Nanobody variants against a bacterial DUF1905 domain-containing protein

Target, a bacterial DUF1905 domain-containing protein: MLELNFEAELVEWRGPAPFFFAPIPSDCTGDIRAAAKLASYGWGVIPVTATIDGVAFTTSLFPKDGNYLLPLKVAVRKRHGITVGDRLSIGMSIVPLAV

Starting nanobody (VHH): EVQLVESGGGVVQPGGSLRLSCAASGFPIFLNIMSWVRQAPGKGPEWVSSILVSVDEKMYADSVKGRFTISRDNSKNTLYLQMNSLRPEDTALYYCAKDQFEKGITFRSSQGTLVTVSS

The predicted pose of the binder on its target:
């Protein structure tokens, strides 16, 4: 299990559907890639558990330009009034493959 | 390797209902954002609905909100679109897609399933 704590500025994906992400710092990328080989089905999709201000959620990481983004669900954003450009303190663990 | 196969389209009268299916293979839908997109004849693609499957977060275009429901069955690796109260303007070729967060929706099938709503 890999555990990370980092700060990130919230960004909006500007596609047809509004989704919001916390970019994971590039100095975490090597550890994430190593963990991905053990935690993924060979597809490159990395399941994680994240915690922001006491709210835990699960999702998957998405690669971007050699690094990763953490998707942030609407419940977390609404609870804290989070908008684009806000900085967040994030705890994250990479979850082993489900049994 | 990655395949998406849509089904469930057909001809229906206004006010009718259809349920579209999208069977995915080559990747687990649980760990992805999945979308429905439609394209009416002579028009560009129009986003309909998306689901961030792992957290069950759903989004709808205003034009379908309240009438369409996106869902999934993770054990069958299948995405669904329940379409109720259909209108002539819902006539289109419907595609499911695996979404790439950075630059929009990645289409994985060129076939889609045709929905025709006419009186």
């Amino acid at each position: 299990m890999l555990e990370l704590n980092f700060e990130a500025e919230l960004v909006e994906w500007r596609g047809p559907a509004p989704f919001f992400f916390a970019p994971i710092p590039s100095d975490c990328t090597g550890d994430i890639r190593a963990a991905a080989k053990l935690a993924s089905y060979g597809w490159g999709v990395i399941p994680v558990t994240a915690t922001i201000d006491g709210v835990a959620f699960t999702t998957s990481l998405f690669p971007k330009d050699g690094n990763y983004l953490l998707p942030l669900k609407v419940a977390v954003r609404k609870r804290h009034g989070i908008t684009v450009g806000d900085r967040l303190s994030i705890g994250m663990s990479i979850v082993p493959l489900a049994v | 390797e990655v395949q998406l196969v849509e089904s469930g389209g057909g001809v229906v009268q206004p006010g009718g209902s259809l349920r579209l299916s999208c069977a995915a293979s080559g990747f687990p839908i649980f760990l992805n954002i999945m979308s429905w997109v439609r394209q009416a004849p002579g028009k560009g693609p129009e986003w309909v609905s998306s689901i961030l499957v792992s957290v069950d977060e759903k989004m709808y275009a205003d034009s379908v909100k309240g009438r369409f429901t996106i869902s999934r069955d993770n054990s069958k690796n299948t995405l669904y679109l329940q379409m109720n109260s259909l209108r002539p303007e819902d006539t289109a070729l419907y595609y499911c897609a695996k979404d790439q967060f950075e630059k929009g929706i990645t289409f994985r099938s060129s076939q889609g399933t045709l929905v025709t709503v006419s009186s």

The target site includes two loop stretches, Trp13 to Phe19 and Trp43 to Val45, and strand residues Phe21, Thr59, Ser60, Phe62, Pro63, Lys64 and Pro71. Loop residue Lys73 and helical Val74 complete it. Numbering runs sequentially along each chain and follows no antibody scheme.

All structures and binding effects here are computed, and none has been tested experimentally. Each round mutates the reference, meaning the best binder so far, and is judged against it.

Round 1 makes Thr106Leu in CDR3, and the predicted complex is about equally stable. The starting binder cannot be placed reliably on the target, whereas in this variant Leu106 rests against target Pro16. That nonpolar contact brings no clear advantage, so the start remains the reference.

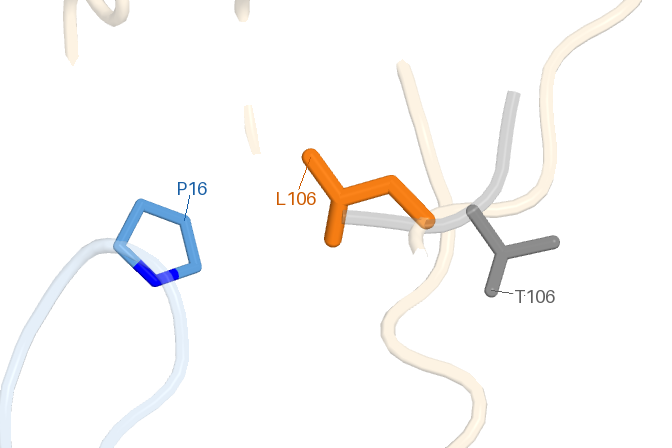
Thr106Leu beside target Pro16, with the old side chain gray, the new one orange and the target blue. The close-ups each come from a single predicted structure, whose polar contacts are dashed; the text counts only contacts that most of the models share.

In round 2, the computed effect of Lys103Leu on binding is unfavorable. The mutation removes a positive charge from CDR3, but neither version has a dependable binding geometry to explain the result.

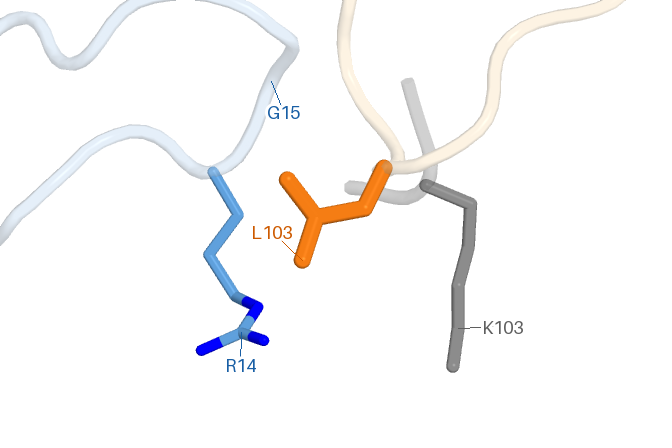
Lys103Leu with target Arg14 and Gly15.

After Ser50Trp in round 3, the binder is predicted to hold the target more loosely than the reference does. A small side chain at the edge of CDR2 becomes a bulky double ring, whose contacts remain uncertain.

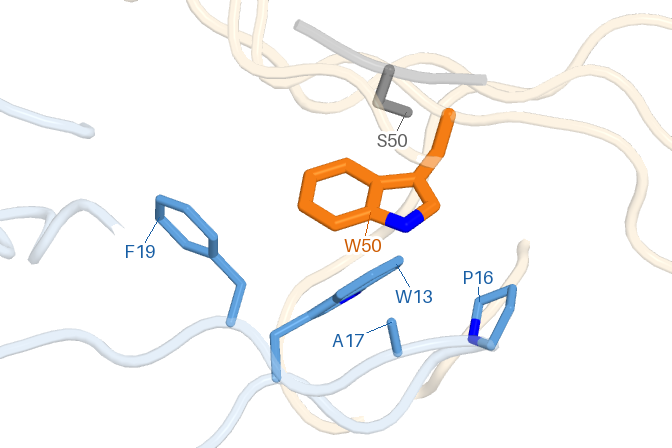
Ser50Trp with target Trp13, Pro16, Ala17 and Phe19.

With Glu57Val in round 4, modeled engagement of the target wanes. CDR2 gives up a charged hydrogen-bond acceptor for a short hydrocarbon, though no particular lost contact can be identified.

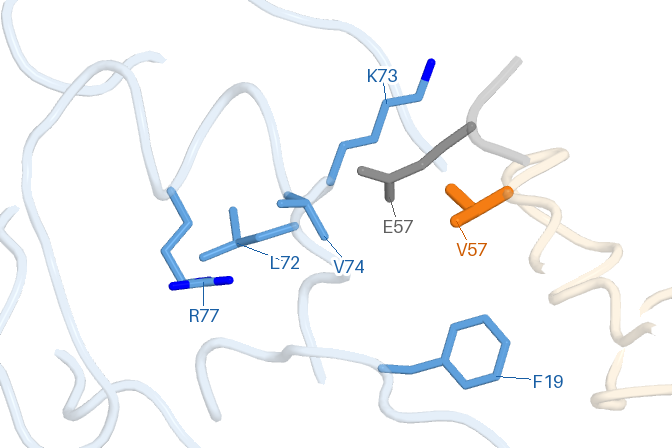
Glu57Val with target Phe19, Lys73, Val74 and Arg77.

Round 5 tests Val55Tyr, and predicted affinity decreases. The larger, aromatic side chain in CDR2 leaves the binder's placement unresolved.

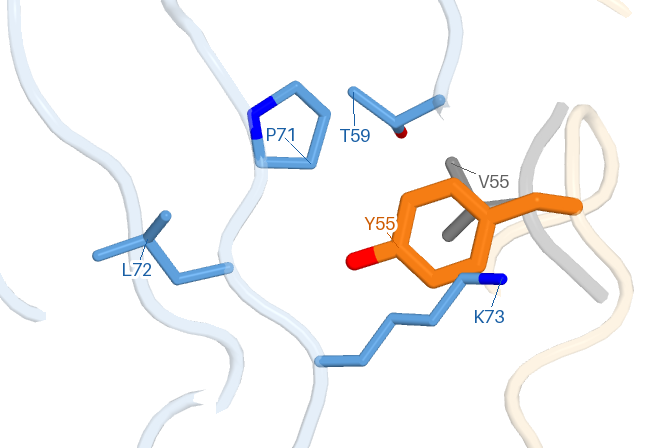
Val55Tyr with target Thr59, Pro71, Leu72 and Lys73.

Round 6, Leu31Thr/Phe101Leu, gives a binder expected to be looser than the reference. The mutations reduce nonpolar surface in CDR1 and CDR3 respectively, and their effects cannot be separated or traced to contacts.

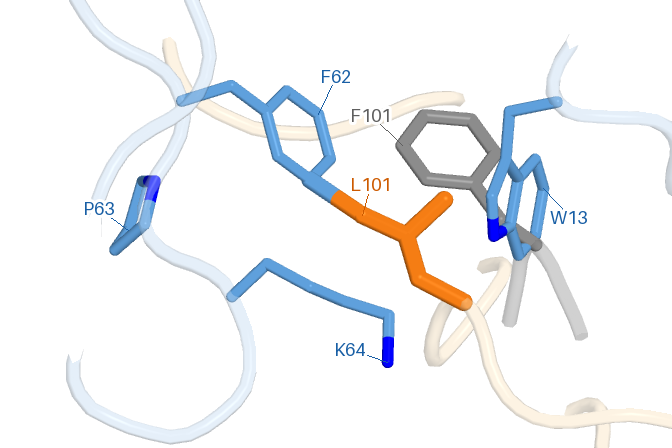
Phe101Leu with target Trp13, Phe62, Pro63 and Lys64.

Following Leu52Tyr in round 7, the modeled complex is less stable. A rigid ring with a hydroxyl replaces an aliphatic side chain in CDR2, and the structure is too uncertain to supply a reason.

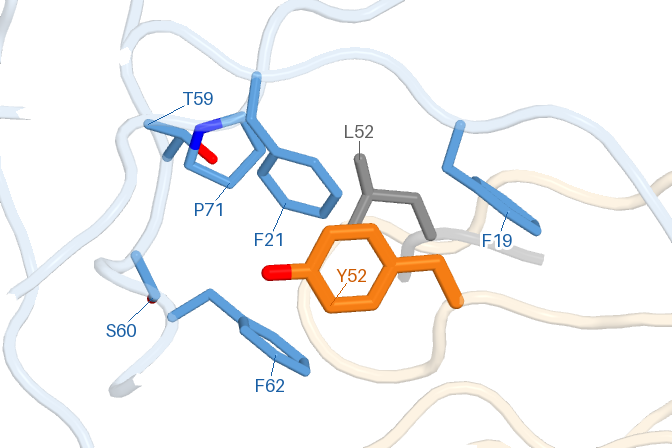
Leu52Tyr with target Phe19, Phe21, Phe62 and Pro71.

In round 8, Ser54Lys has an unfavorable predicted effect on binding. It puts a long, positively charged side chain into CDR2, with no partner that can be trusted.

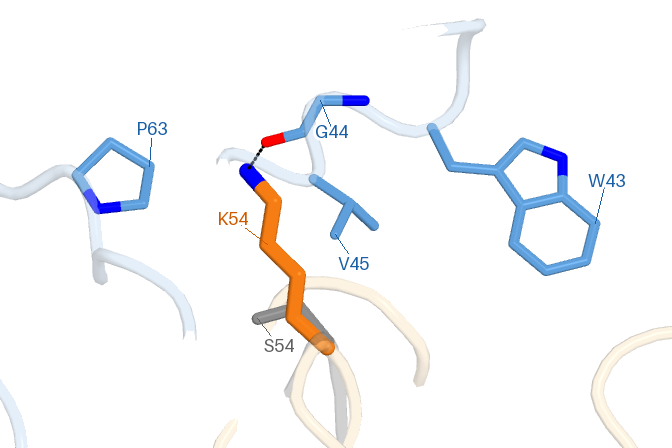
Ser54Lys with target Trp43, Gly44, Val45 and Pro63.

After Ile105Val in round 9, the binder's computed hold on the target is looser than the reference's. CDR3 loses just one methylene group, and no reliable contact accounts for the difference.

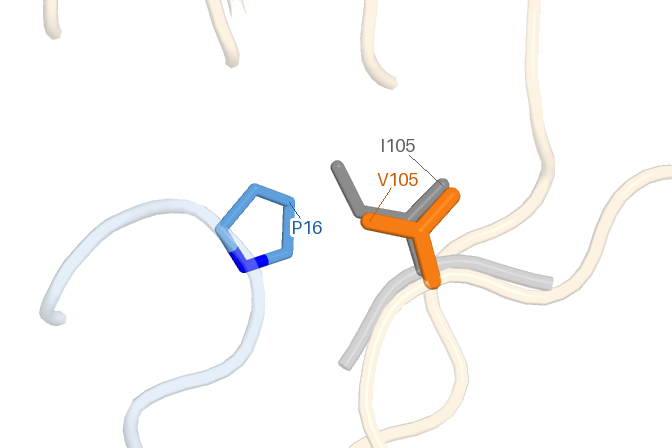
Ile105Val with target Pro16.

With Leu31Val in round 10, predicted engagement weakens. This CDR1 side chain stays nonpolar but loses reach, and the binding geometry is still undefined. The starting sequence remains the reference.

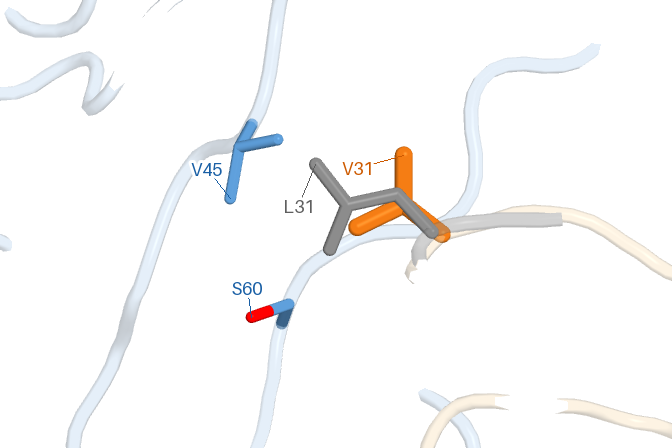
Leu31Val with target Val45 and Ser60.

Round 11 tests Phe30Val, and predicted affinity increases. The binder now takes up a well-defined position, with Val30 of CDR1 nestled against target Trp43 and Val45. A compact hydrophobic side chain plausibly fits this nonpolar loop more easily than a phenyl ring does. The variant becomes the reference.

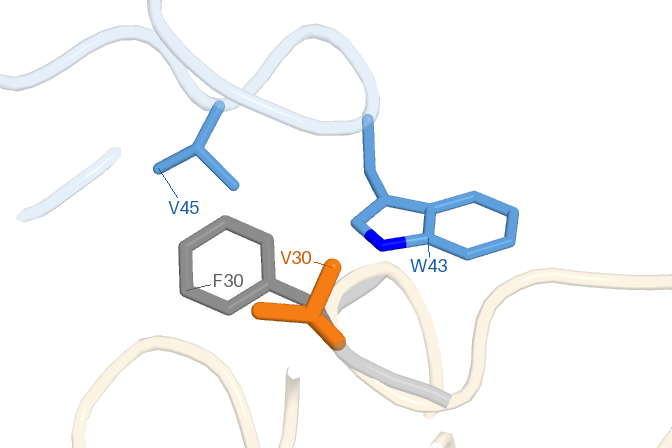
Phe30Val with target Trp43 and Val45.

Round 12, Ile33Phe/Gly104Lys, gives a binder expected to be far looser than the reference. Beforehand, binder Ile33 sits against target Phe19 and Phe62, while binder Gly104 grazes target Arg14, Gly15 and Pro16. Afterward, the binder has no settled placement. The new ring may crowd the target's aromatics, or lysine may suit the neighborhood of target Arg14 poorly, but neither mutation is tested alone. Both are dropped.

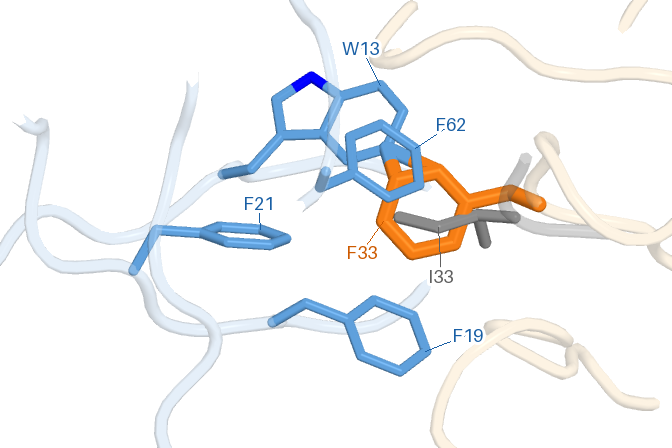
Ile33Phe with target Trp13, Phe19, Phe21 and Phe62.

Following Leu31Trp in round 13, the predicted complex is less stable. Binder Leu31 lies against target Val45 and Pro63, and tryptophan keeps both while also reaching target Trp43 and Gly44. However, binder Ile33 loses its packing with target Phe62, which suggests that the extra bulk shifts CDR1 at a neighbor's expense. Leucine stays.

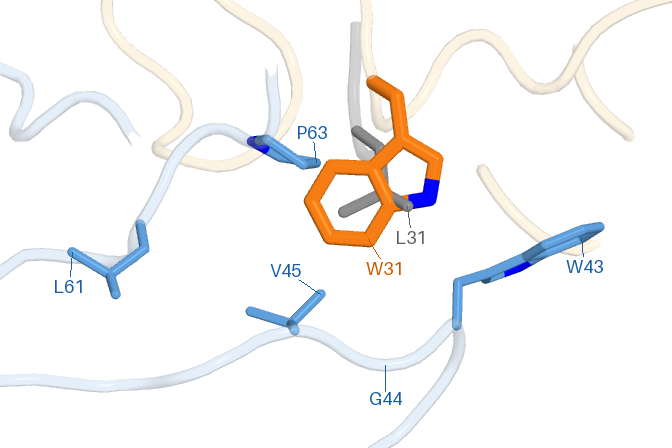
Leu31Trp with target Trp43, Gly44, Val45 and Pro63.

In round 14, the computed effect of Asp99Lys is strongly unfavorable. Asp99 in CDR3 only brushes target Gly15 and Pro16, yet with lysine the binder can no longer be positioned with confidence. A longer, positive side chain may be a poor match for a target loop that carries Arg14, or it may disturb CDR3 itself. Aspartate stays.

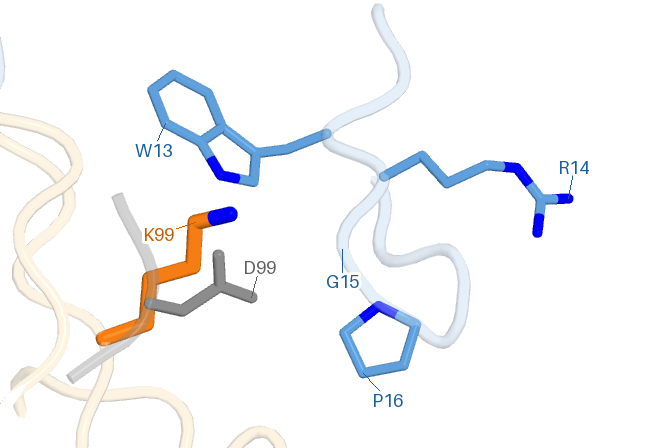
Asp99Lys with target Trp13, Arg14, Gly15 and Pro16.

After Ile105Pro/Thr106Leu in round 15, the binder is predicted to hold the target more tightly than the reference does. Contact with target Pro16 passes from binder Ile105 to Leu106, while Pro105, like the former Thr106, has no consistent partner. Elsewhere, binder Leu52 gains packing against target Pro71, and binder Glu102 forms a salt bridge with target Lys64.

Proline may restrain CDR3 in a shape that presents the leucine well. Thr106Leu alone is about neutral in round 1, but in a different background, so the credit belongs to the pair. Both mutations join Val30 in the reference.

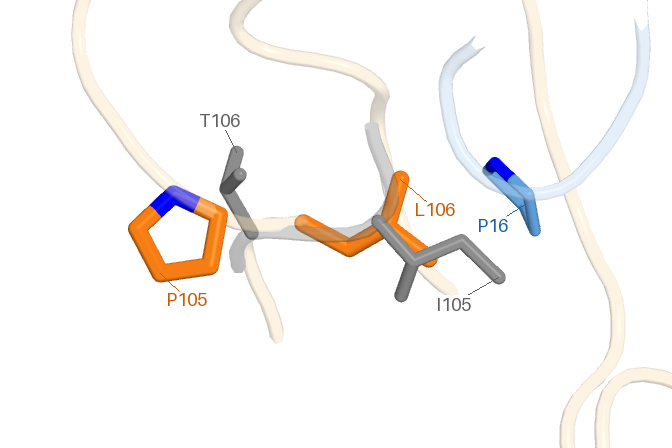
Ile105Pro/Thr106Leu with target Pro16.

With Asn32Phe/Phe101Val in round 16, modeled engagement falls sharply. Binder position 32 only skims target Phe62 with either side chain, so the added ring finds little to cover. Binder Phe101 lies against target Trp13 and Phe62, whereas valine makes only glancing contact with target Pro16. The cost could come from either mutation or from their combination, and neither is kept.

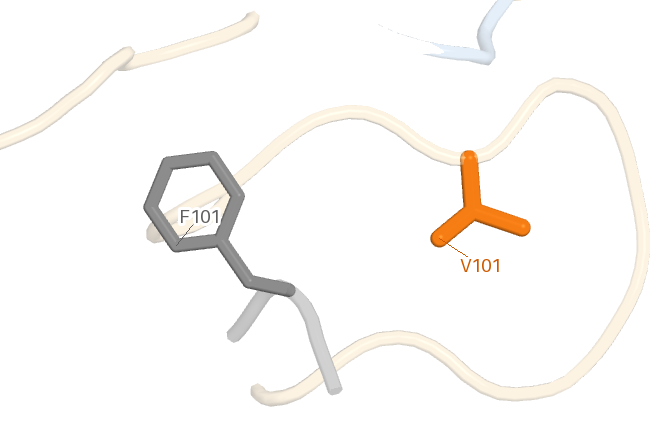
Phe101Val, with no target residue near enough to be drawn.

Round 17 tests Ser50Tyr, and predicted affinity decreases greatly. Binder Ser50 fits against target Phe19, and with tyrosine the binder loses its defined placement. Together with the tryptophan of round 3, this suggests too little room for a large ring. Serine stays.

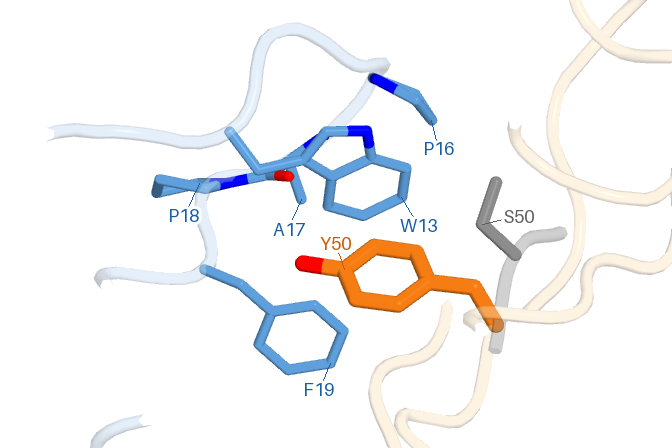
Ser50Tyr with target Trp13 and Pro16 through Phe19.

Round 18, Ser54His, gives a binder expected to be much looser than the reference. Serine hardly reaches target Ser60, while histidine hydrogen-bonds to the backbone of target Ser60 and Leu61 and presses against both residues and Phe62. Binder Asp99 also gains a hydrogen bond to target Trp13. These added contacts do not explain the result, and the mutation is dropped.

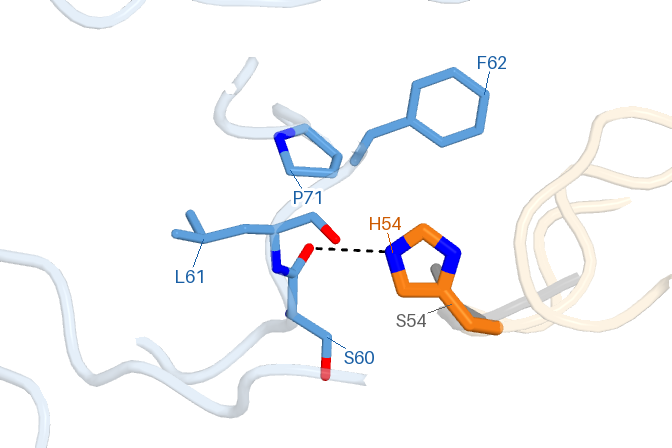
Ser54His with target Ser60, Leu61, Phe62 and Pro71.

Following Phe101Gly in round 19, the predicted complex is more stable. The ring's packing against target Trp13 and Phe62 disappears, and glycine lightly touches target Trp13, Arg14 and Gly15. Binder Ile33 now reaches target Trp13 and Phe21, and binder Asp99 hydrogen-bonds to Trp13. Binder Glu102 loses its salt bridge to target Lys64 but also escapes the nearby like charge of target Asp65.

Removing the side chain may let its neighbors settle onto the target's aromatic patch. Leucine and valine at this position appear only in double mutants, so they do not show whether glycine specifically is needed. The mutation is kept.

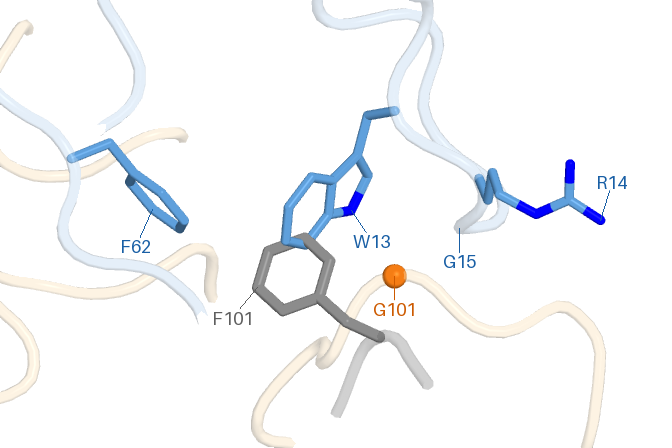
Phe101Gly with target Trp13, Arg14, Gly15 and Phe62.

The best design overall is Phe30Val/Phe101Gly/Ile105Pro/Thr106Leu. Its predicted binding is far better than that of the start, and its interface is modeled with moderate confidence.

Its sequence: EVQLVESGGGVVQPGGSLRLSCAASGFPIVLNIMSWVRQAPGKGPEWVSSILVSVDEKMYADSVKGRFTISRDNSKNTLYLQMNSLRPEDTALYYCAKDQGEKGPLFRSSQGTLVTVSS

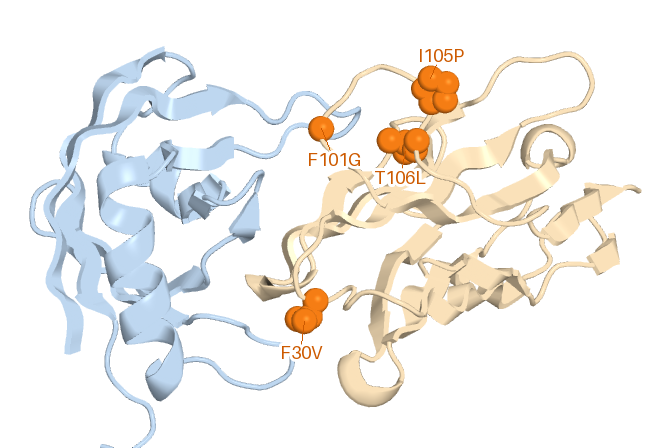
The whole final complex, with the target pale blue, the binder pale orange and the side chains that differ from the start as orange spheres.

The predictions favor a binder that covers this target's aromatic and proline residues mainly with moderately sized aliphatic side chains. In CDR1, Pro28, Val30 and Leu31 together cover target Trp43, Val45 and Pro63, with valine preferred to phenylalanine at 30 and leucine to valine or tryptophan at 31. Binder Ile33 and Leu52 share the central patch of target Trp13, Phe19, Phe21, Phe62 and Pro71. Binder Trp47, Ser50, Met59 and Leu106 line the target loop from Pro16 to Phe19. In CDR3, the favored arrangement pairs Leu106 with Pro105 and leaves position 101 without a side chain.

Hydrogen bonds complete the modeled interface. Two acidic binder residues take part, Asp99 with target Trp13 and Glu57 with the backbone of target Val74, and the backbones of binder Val55 and Gln100 bond to target Lys73 and Lys64 respectively. The predictions disfavor large rings at binder positions 30, 31, 50, 52 and 55, lysine or histidine in place of Ser54, valine in place of Glu57, and lysine in place of Asp99. Extra contacts from a bigger side chain are a poor guide here, so a mutation is best judged by what happens across the whole interface.